Nanobody mutations against a bacterial cupin-domain protein

Target, a bacterial protein containing a cupin domain: MTDVIVTSKDDARIWMEDQEVCREYYKTDKITFGMSELQPGAVGAIDPGHAEAHEVFFCVQGEVLCYVSQDNKYYHLKEGDAMLVPQGKDHKLFNIGDVKAILTWSCAPHQ

Starting nanobody: QLQLVESGGGLVQPGGSLRLSCEASGFTPGEYLDAWYRQAPGKQRELVAFINESGVTYYADSVKGRFTISRDNAKNTVYLQMNSLRPEDTAIYYCAKMDLYDSGEVEVYWGKGTPVTVSS

Predicted structure:
Amino acid sequence: MTDVIVTSKDDARIWMEDQEVCREYYKTDKITFGMSELQPGAVGAIDPGHAEAHEVFFCVQGEVLCYVSQDNKYYHLKEGDAMLVPQGKDHKLFNIGDVKAILTWSCAPHQ
Amino acid sequence: QLQLVESGGGLVQPGGSLRLSCEASGFTPGEYLDAWYRQAPGKQRELVAFINESGVTYYADSVKGRFTISRDNAKNTVYLQMNSLRPEDTAIYYCAKMDLYDSGEVEVYWGKGTPVTVSS
């Protein structure tokens, strides 16, 4: 891939993971990038994680709890926070705030 | 001393109702995410419901439409109204307060639990 690509929000692939609206902008051989939206009180499905990749979440708006079952722990992300999820760990997102939560996610290497 | 005390558990027939209470002492009302968890024999403790400071609620799919979490800050008490109970709701029920630190750490304070048995 040698061209610069711009993908609008309307052109991203969109689907639902339980109550989480997911948008994938890119999935290349080197990186996956997208975003998620959760309404107040919404909960996403358990994402089984990646055997070979790190995943980074960045909280653009609102706040979430992230449950990691391998750790049996919750992690809190508020606006401006980032969280690195190592390979082999699952995660589940909970919007614990009173506004729509918006996060980006990146996986590298690709899933 | 920080303390969470559950009450209202017991034995009930399928289709029945129970109201669980969690009285907190030493906790400042409104500064925590309030939650109910349950643990069936041989299983991990699972989140049943939470309520945030603004009154936003979450319910596990298995209890949606049957259970209601609520809070009375004046009494520093959190409730779980459980209707249309089923045998699979049999568990020890724990209230919890979750303290969300700026570092991203979450500290969970647990009650001692109140047993609920649903059987005919």
């Amino acid at each position: 891939m040698t061209d610069v690509i711009v993908t609008s929000k309307d052109d991203a692939r969109i689907w639902m993971e339980d109550q989480e609206v997911c948008r994938e902008y890119y999935k290349t051989d080197k990186i996956t990038f997208g975003m998620s939206e959760l309404q107040p009180g919404a909960v996403g499905a358990i994402d089984p994680g990646h055997a070979e990749a790190h995943e980074v979440f960045f909280c653009v708006q609102g706040e979430v709890l992230c449950y990691v079952s391998q750790d049996n722990k919750y992690y809190h992300l508020k606006e401006g926070d980032a969280m690195l999820v190592p390979q082999g760990k699952d995660h589940k997102l909970f919007n614990i705030g009173d506004v729509k939560a918006i996060l980006t996610w990146s996986c590298a290497p690709h899933q | 001393q920080l303390q969470l005390v559950e009450s209202g558990g017991g034995l009930v027939q399928p289709g029945g109702s129970l109201r669980l209470s969690c009285e907190a002492s030493g906790f400042t009302p409104g500064e925590y995410l309030d939650a109910w968890y349950r643990q069936a024999p041989g299983k991990q403790r699972e989140l049943v419901a939470f309520i945030n400071e603004s009154g936003v609620t979450y319910y596990a799919d298995s209890v949606k439409g049957r259970f209601t979490i609520s809070r009375d800050n004046a009494k520093n008490t959190v409730y779980l109204q459980m209707n249309s109970l089923r045998p699979e709701d049999t568990a020890i029920y724990y209230c919890a307060k979750m303290d969300l630190y700026d570092s991203g750490e979450v500290e969970v304070y647990w009650g001692k639990g109140t047993p609920v048995t649903v059987s005919s």

The site spans target strands bearing Y74, Y75, H76, K78 and F94, along with loop residues such as V43 and I96. The binder meets it through CDR2, CDR3 and part of the framework. Numbering runs sequentially along each chain and follows no antibody scheme. All complexes here are modeled and all binding outcomes predicted, not measured. Each step is compared with the running best, initially the starting nanobody.

Problem 1. Binder V106, in CDR3, rests against target Y74, Y75 and H76. Is predicted binding up, down or flat after V106->Y?

Solution. Far down, so valine stays. The variant cannot be placed reliably on the target, perhaps because a tyrosine ring is too large for this spot.

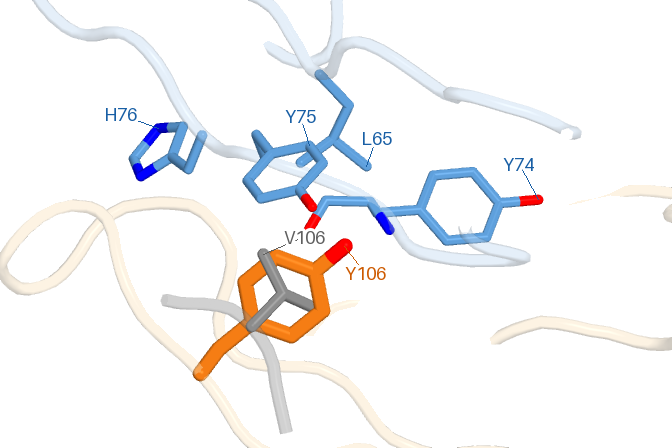
V106->Y is overlaid on the earlier pose, with the old side chain gray, the new one orange, and target L65, Y74, Y75 and H76 blue. In every panel, a dashed line is a polar contact in that particular model; some don't hold up in repeat predictions, and the text doesn't count them.

Problem 2. Binder N52, in CDR2, hydrogen-bonds to the backbone of target I96. Can N52->F be regarded as beneficial?

Solution. Yes, it is predicted to help, and it enters the running best. F52 lies against target I96, while binder L100 and Y101 gain backbone hydrogen bonds to target H76 and K78. These gains may outweigh the lost contacts, which include the asparagine's bond and one from binder S54 to target D98.

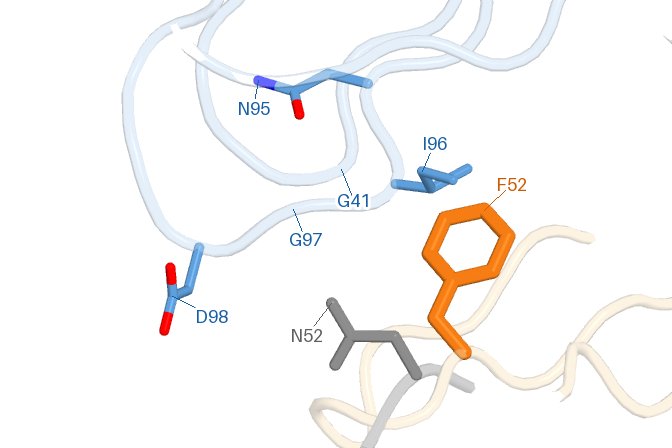
N52->F is shown with target G41, N95, I96, G97 and D98.

Problem 3. Binder L100, in CDR3, holds target H76 through packing and a backbone hydrogen bond. Would skipping L100->I mean missing a better binder?

Solution. No, predicted binding declines sharply, so leucine remains. No dependable complex emerges. Isoleucine branches nearer the backbone, which may disturb the loop's shape.

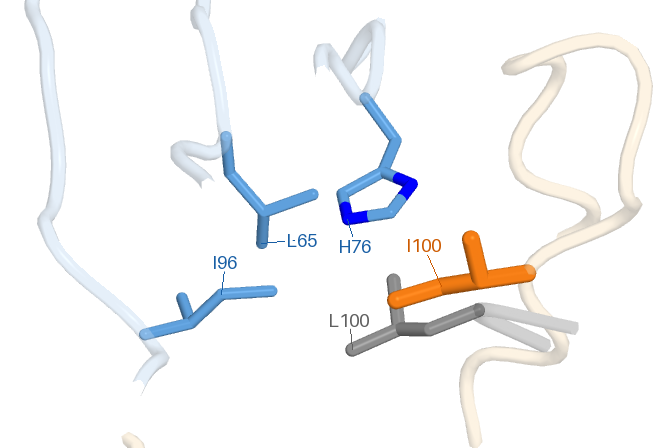
L100->I is shown with target L65, H76 and I96.

Problem 4. Binder G104, in CDR3, bonds backbone to backbone with target H76. Is G104->F estimated to strengthen, weaken or preserve binding?

Solution. It weakens binding greatly, by this estimate, and is set aside. F104 keeps the bond and touches target D81, but binder Y101, D102 and S103 lose hydrogen bonds to target K78, H76 and D81, respectively. Making room for a side chain probably shifts the loop.

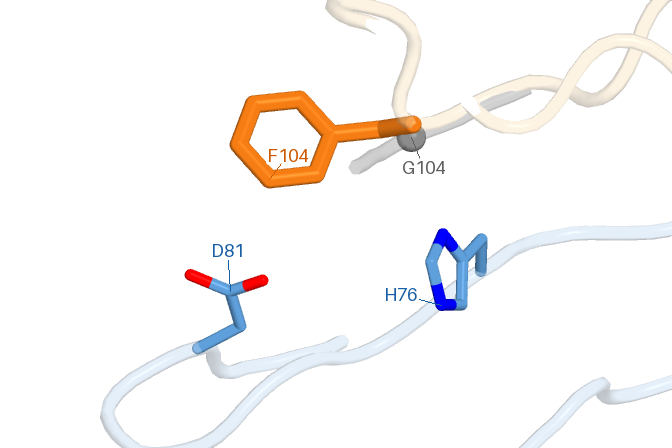
G104->F is shown with target H76 and D81.

Problem 5. Binder V56, in CDR2, grazes target G41, and binder D102, in CDR3, makes a backbone hydrogen bond to target H76. Does V56->L/D102->S represent an improvement?

Solution. Yes, a predicted improvement, and both mutations carry forward. L56 reaches target P40, S102 retains the backbone bond, and binder F52 now meets target G41. Leucine's longer reach may help, though this step cannot separate the two mutations.

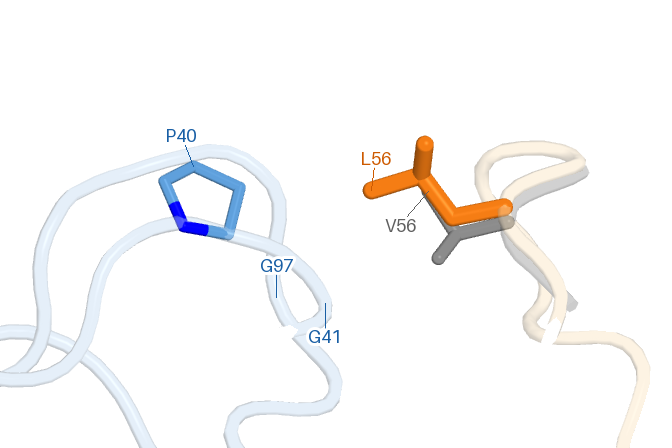
V56->L is shown with target P40, G41 and G97.

Problem 6. In CDR3, binder M98 leans on target Y74, and binder G104 pairs with the backbone of target H76. Is binding up, down or flat after M98->I/G104->Y?

Solution. Far down in the prediction, and neither mutation is kept. The model finds no convincing arrangement, so contacts cannot show which is responsible.

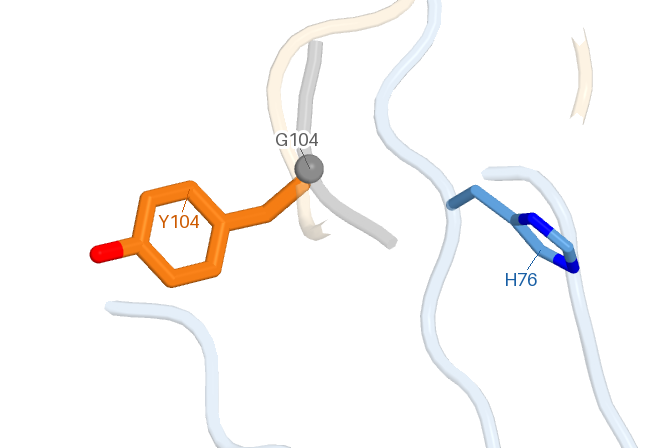
G104->Y is shown with target H76.

Problem 7. Binder G104 has its backbone bond to target H76 in the running best. Can G104->Y alone be considered beneficial?

Solution. No, it is predicted to be highly detrimental, and glycine stays. Y104 keeps that bond and touches target D81, but the losses include hydrogen bonds from binder Y101 to target K78 and from binder Y58 to target K92. Like phenylalanine, tyrosine seems to displace the loop. This could account for the previous result, leaving the effect of M98->I unknown.

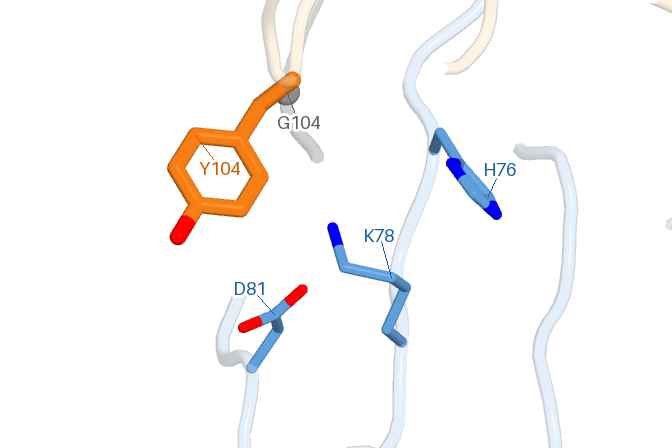
G104->Y is shown with target H76, K78 and D81.

Problem 8. Binder Y101, in CDR3, hydrogen-bonds through its backbone to target K78. Would dropping Y101->W mean missing a better binder?

Solution. No, it is predicted to bind about the same, so tyrosine remains. W101 makes the same bond, which presumably depends little on which ring is attached.

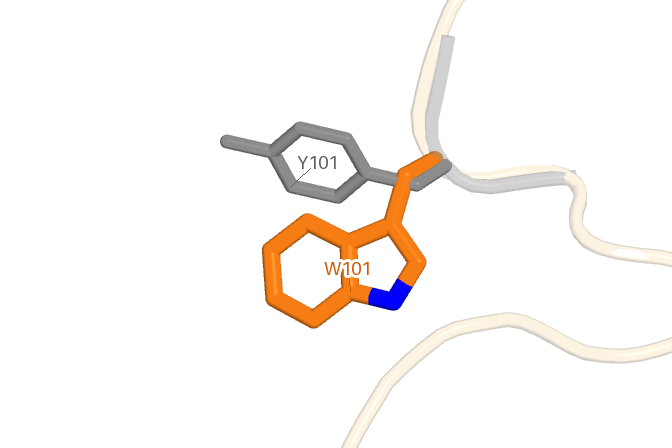
Y101->W is shown with no target residue near enough to draw.

Problem 9. Binder V106 pairs with the backbone of target Y74 and nestles against target Y74, Y75 and H76. Does V106->M strengthen, weaken or preserve binding?

Solution. It weakens computed binding markedly and is not kept. M106 retains the pairing but trades target Y75 for L65, and binder L100 loses its backbone bond to target H76. Together with the tyrosine result, this suggests that a compact side chain fits best.

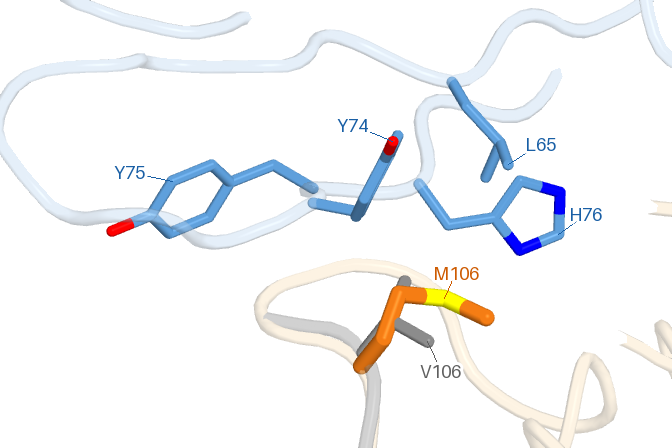
V106->M is shown with target L65, Y74, Y75 and H76.

Problem 10. Binder F52, in CDR2, sits against target G41 and I96. Is F52->R an improvement in binding?

Solution. Yes, the prediction improves, making this the running best. R52 forms a salt bridge with target E63 and a hydrogen bond to the backbone of target I96. Nearby contacts rearrange: binder Q44 and L47 meet target N72 and Y74, while binder Y37 loses its bond to target Y74 and binder L56 leaves target P40. Arginine likely helps by adding a complementary charge to the kind of bond asparagine makes here.

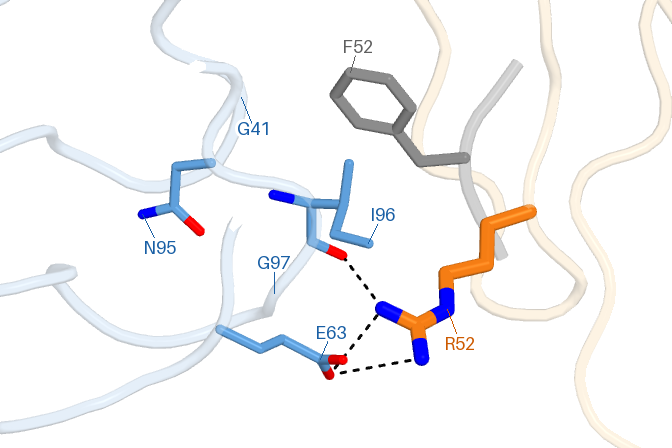
F52->R is shown with target G41, E63, N95, I96 and G97.

Problem 11. Binder S102 makes a backbone hydrogen bond to target H76. Is binding up, down or flat after the reversal S102->D?

Solution. Flat, as computed, so serine stays. Either residue supplies the backbone bond. This points to V56->L as the useful mutation in step 5, although binder position 52 now differs.

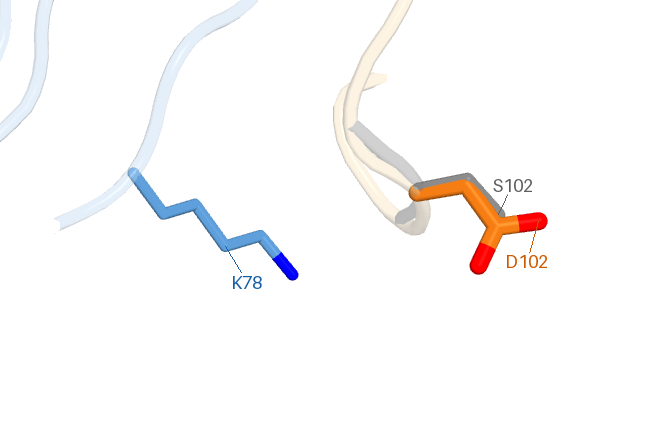
S102->D is shown with target K78.

Problem 12. Binder G104 contacts target H76 through the main chain. Can G104->Q be regarded as beneficial?

Solution. No, it is detrimental in the model and is discarded. Q104 keeps the backbone bond and adds a hydrogen bond to target D81, yet binder Y101 again loses its bond to target K78. Even a flexible polar side chain appears to unsettle the loop, though at less cost than a ring.

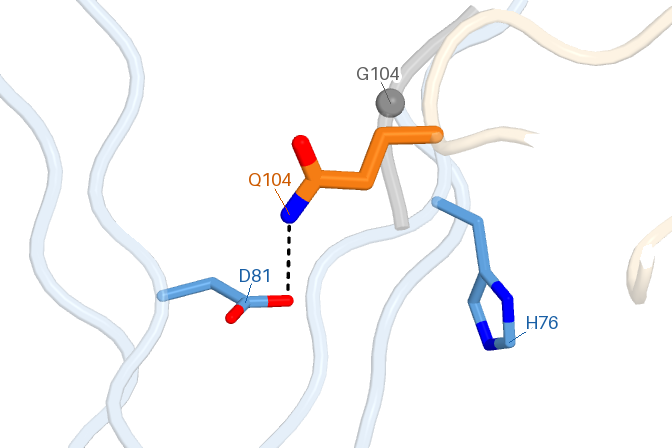
G104->Q is shown with target H76 and D81.

Problem 13. Binder E105, in CDR3, lies along target K73 and Y75 and forms a salt bridge with that lysine. Would leaving out E105->W mean missing a better binder?

Solution. No, expected binding declines, and glutamate stays. W105 touches both residues but cannot form the salt bridge. Binder Y101, Q44 and L47 also lose contacts, so the cause could be either the missing charge or the added bulk.

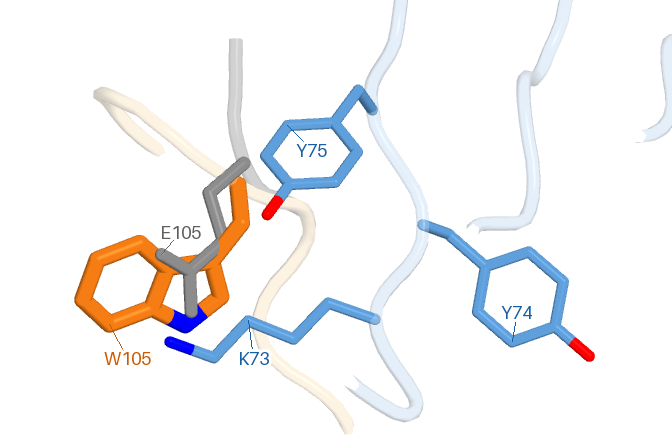
E105->W is shown with target K73, Y74 and Y75.

Problem 14. Binder L56, in CDR2, now rests on target I96. Is L56->S likely to strengthen, weaken or preserve binding?

Solution. It weakens binding, by this estimate, so leucine remains. Binder S56 and S54 both hydrogen-bond to target D98, but these bonds, which must compete with water, apparently fail to repay the lost hydrophobic contact.

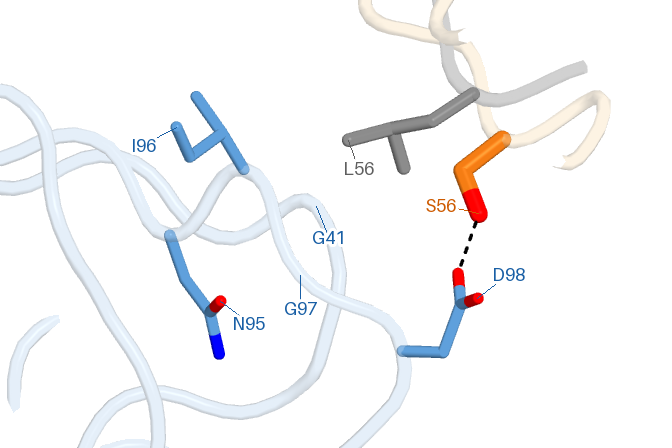
L56->S is shown with target G41, N95, I96, G97 and D98.

Problem 15. In CDR3, binder S103 hydrogen-bonds to target D81, while binder E105 pairs its charge with target K73 and touches target Y75. Does S103->H/E105->H represent an improvement?

Solution. No, it is a large predicted regression, and neither mutation is kept. H103 retains the hydrogen bond and presses against target K78 and D81, while H105 keeps its packing without the salt bridge. Binder Y101 and S102 lose their backbone bonds to the target. Crowding of the loop is plausible, but neither histidine can be singled out.

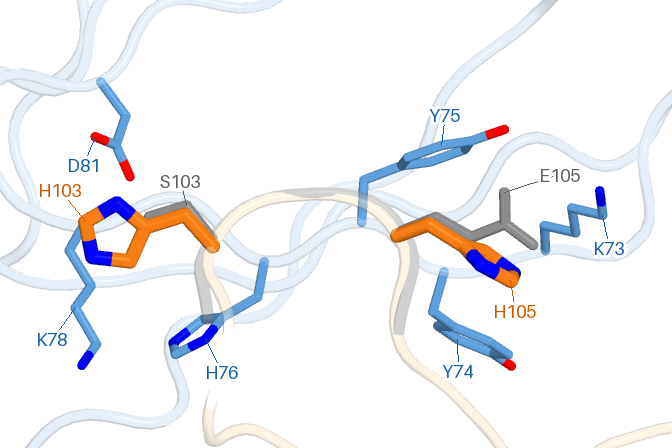
S103->H/E105->H is shown with target K73, Y74, Y75, H76, K78 and D81.

Problem 16. Binder F50, in CDR2, fits against target F94 and I96. Is binding up, down or flat after F50->L?

Solution. Down, in the prediction, so phenylalanine stays. L50 makes no consistent contact with the target, and binder L47 leaves target Y74. Leucine is probably too small to reach this hydrophobic patch.

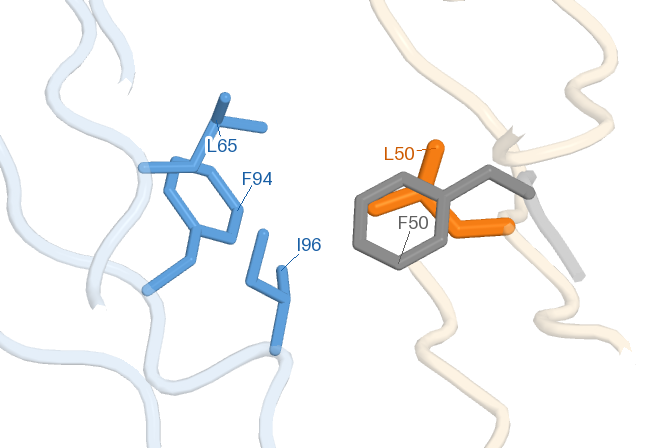
F50->L is shown with target L65, F94 and I96.

Problem 17. Binder E105 touches target K73 and Y75, with a salt bridge to the former. Can E105->P be considered beneficial?

Solution. No, it is predicted to be inconsequential, and the running best is unchanged. P105 contacts only target Y75. The salt bridge therefore seems dispensable, making bulk the likelier trouble with tryptophan.

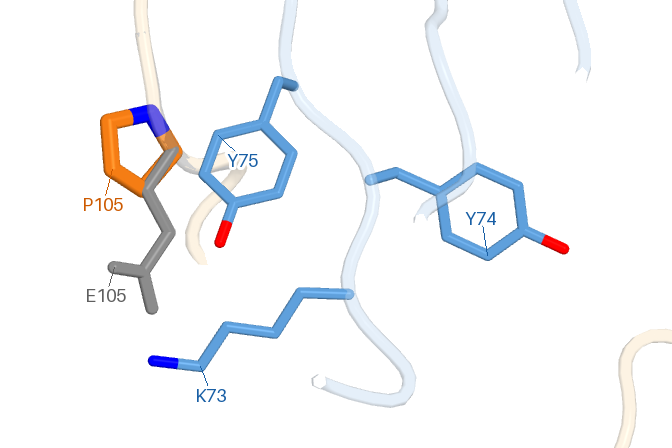
E105->P is shown with target K73, Y74 and Y75.

The best design overall comes from step 10 and differs from the start by N52->R/V56->L/D102->S. It ranks far above the start in predicted binding, and its interface is modeled with confidence.

Final nanobody: QLQLVESGGGLVQPGGSLRLSCEASGFTPGEYLDAWYRQAPGKQRELVAFIRESGLTYYADSVKGRFTISRDNAKNTVYLQMNSLRPEDTAIYYCAKMDLYSSGEVEVYWGKGTPVTVSS

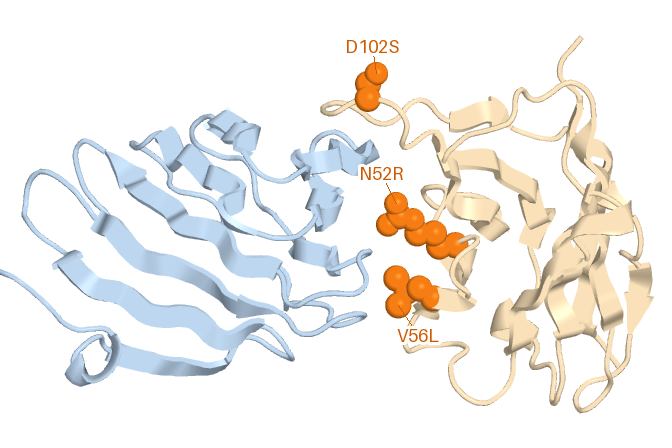
The final complex shows the target in pale blue and the binder in pale orange, with side chains that differ from the start as orange spheres.

For this target, the predictions favor a CDR3 that lies along the strand from target Y74 to K78, held by backbone hydrogen bonds. That arrangement does best with leucine at binder position 100, glycine at 104 and a compact valine at 106. Binder positions 101, 102 and 105 are more forgiving, accepting tryptophan, aspartate and proline, respectively. In CDR2, the predictions favor an aromatic ring at 50 against target F94 and I96, arginine at 52 reaching target E63, and a hydrophobic leucine at 56.

They disfavor side chains at binder position 104, isoleucine at 100, larger residues at 106, tryptophan at 105, paired histidines at 103 and 105, and smaller residues at 50 or 56. In these models, a new side-chain contact does not make up for losing CDR3's backbone bonds to the target.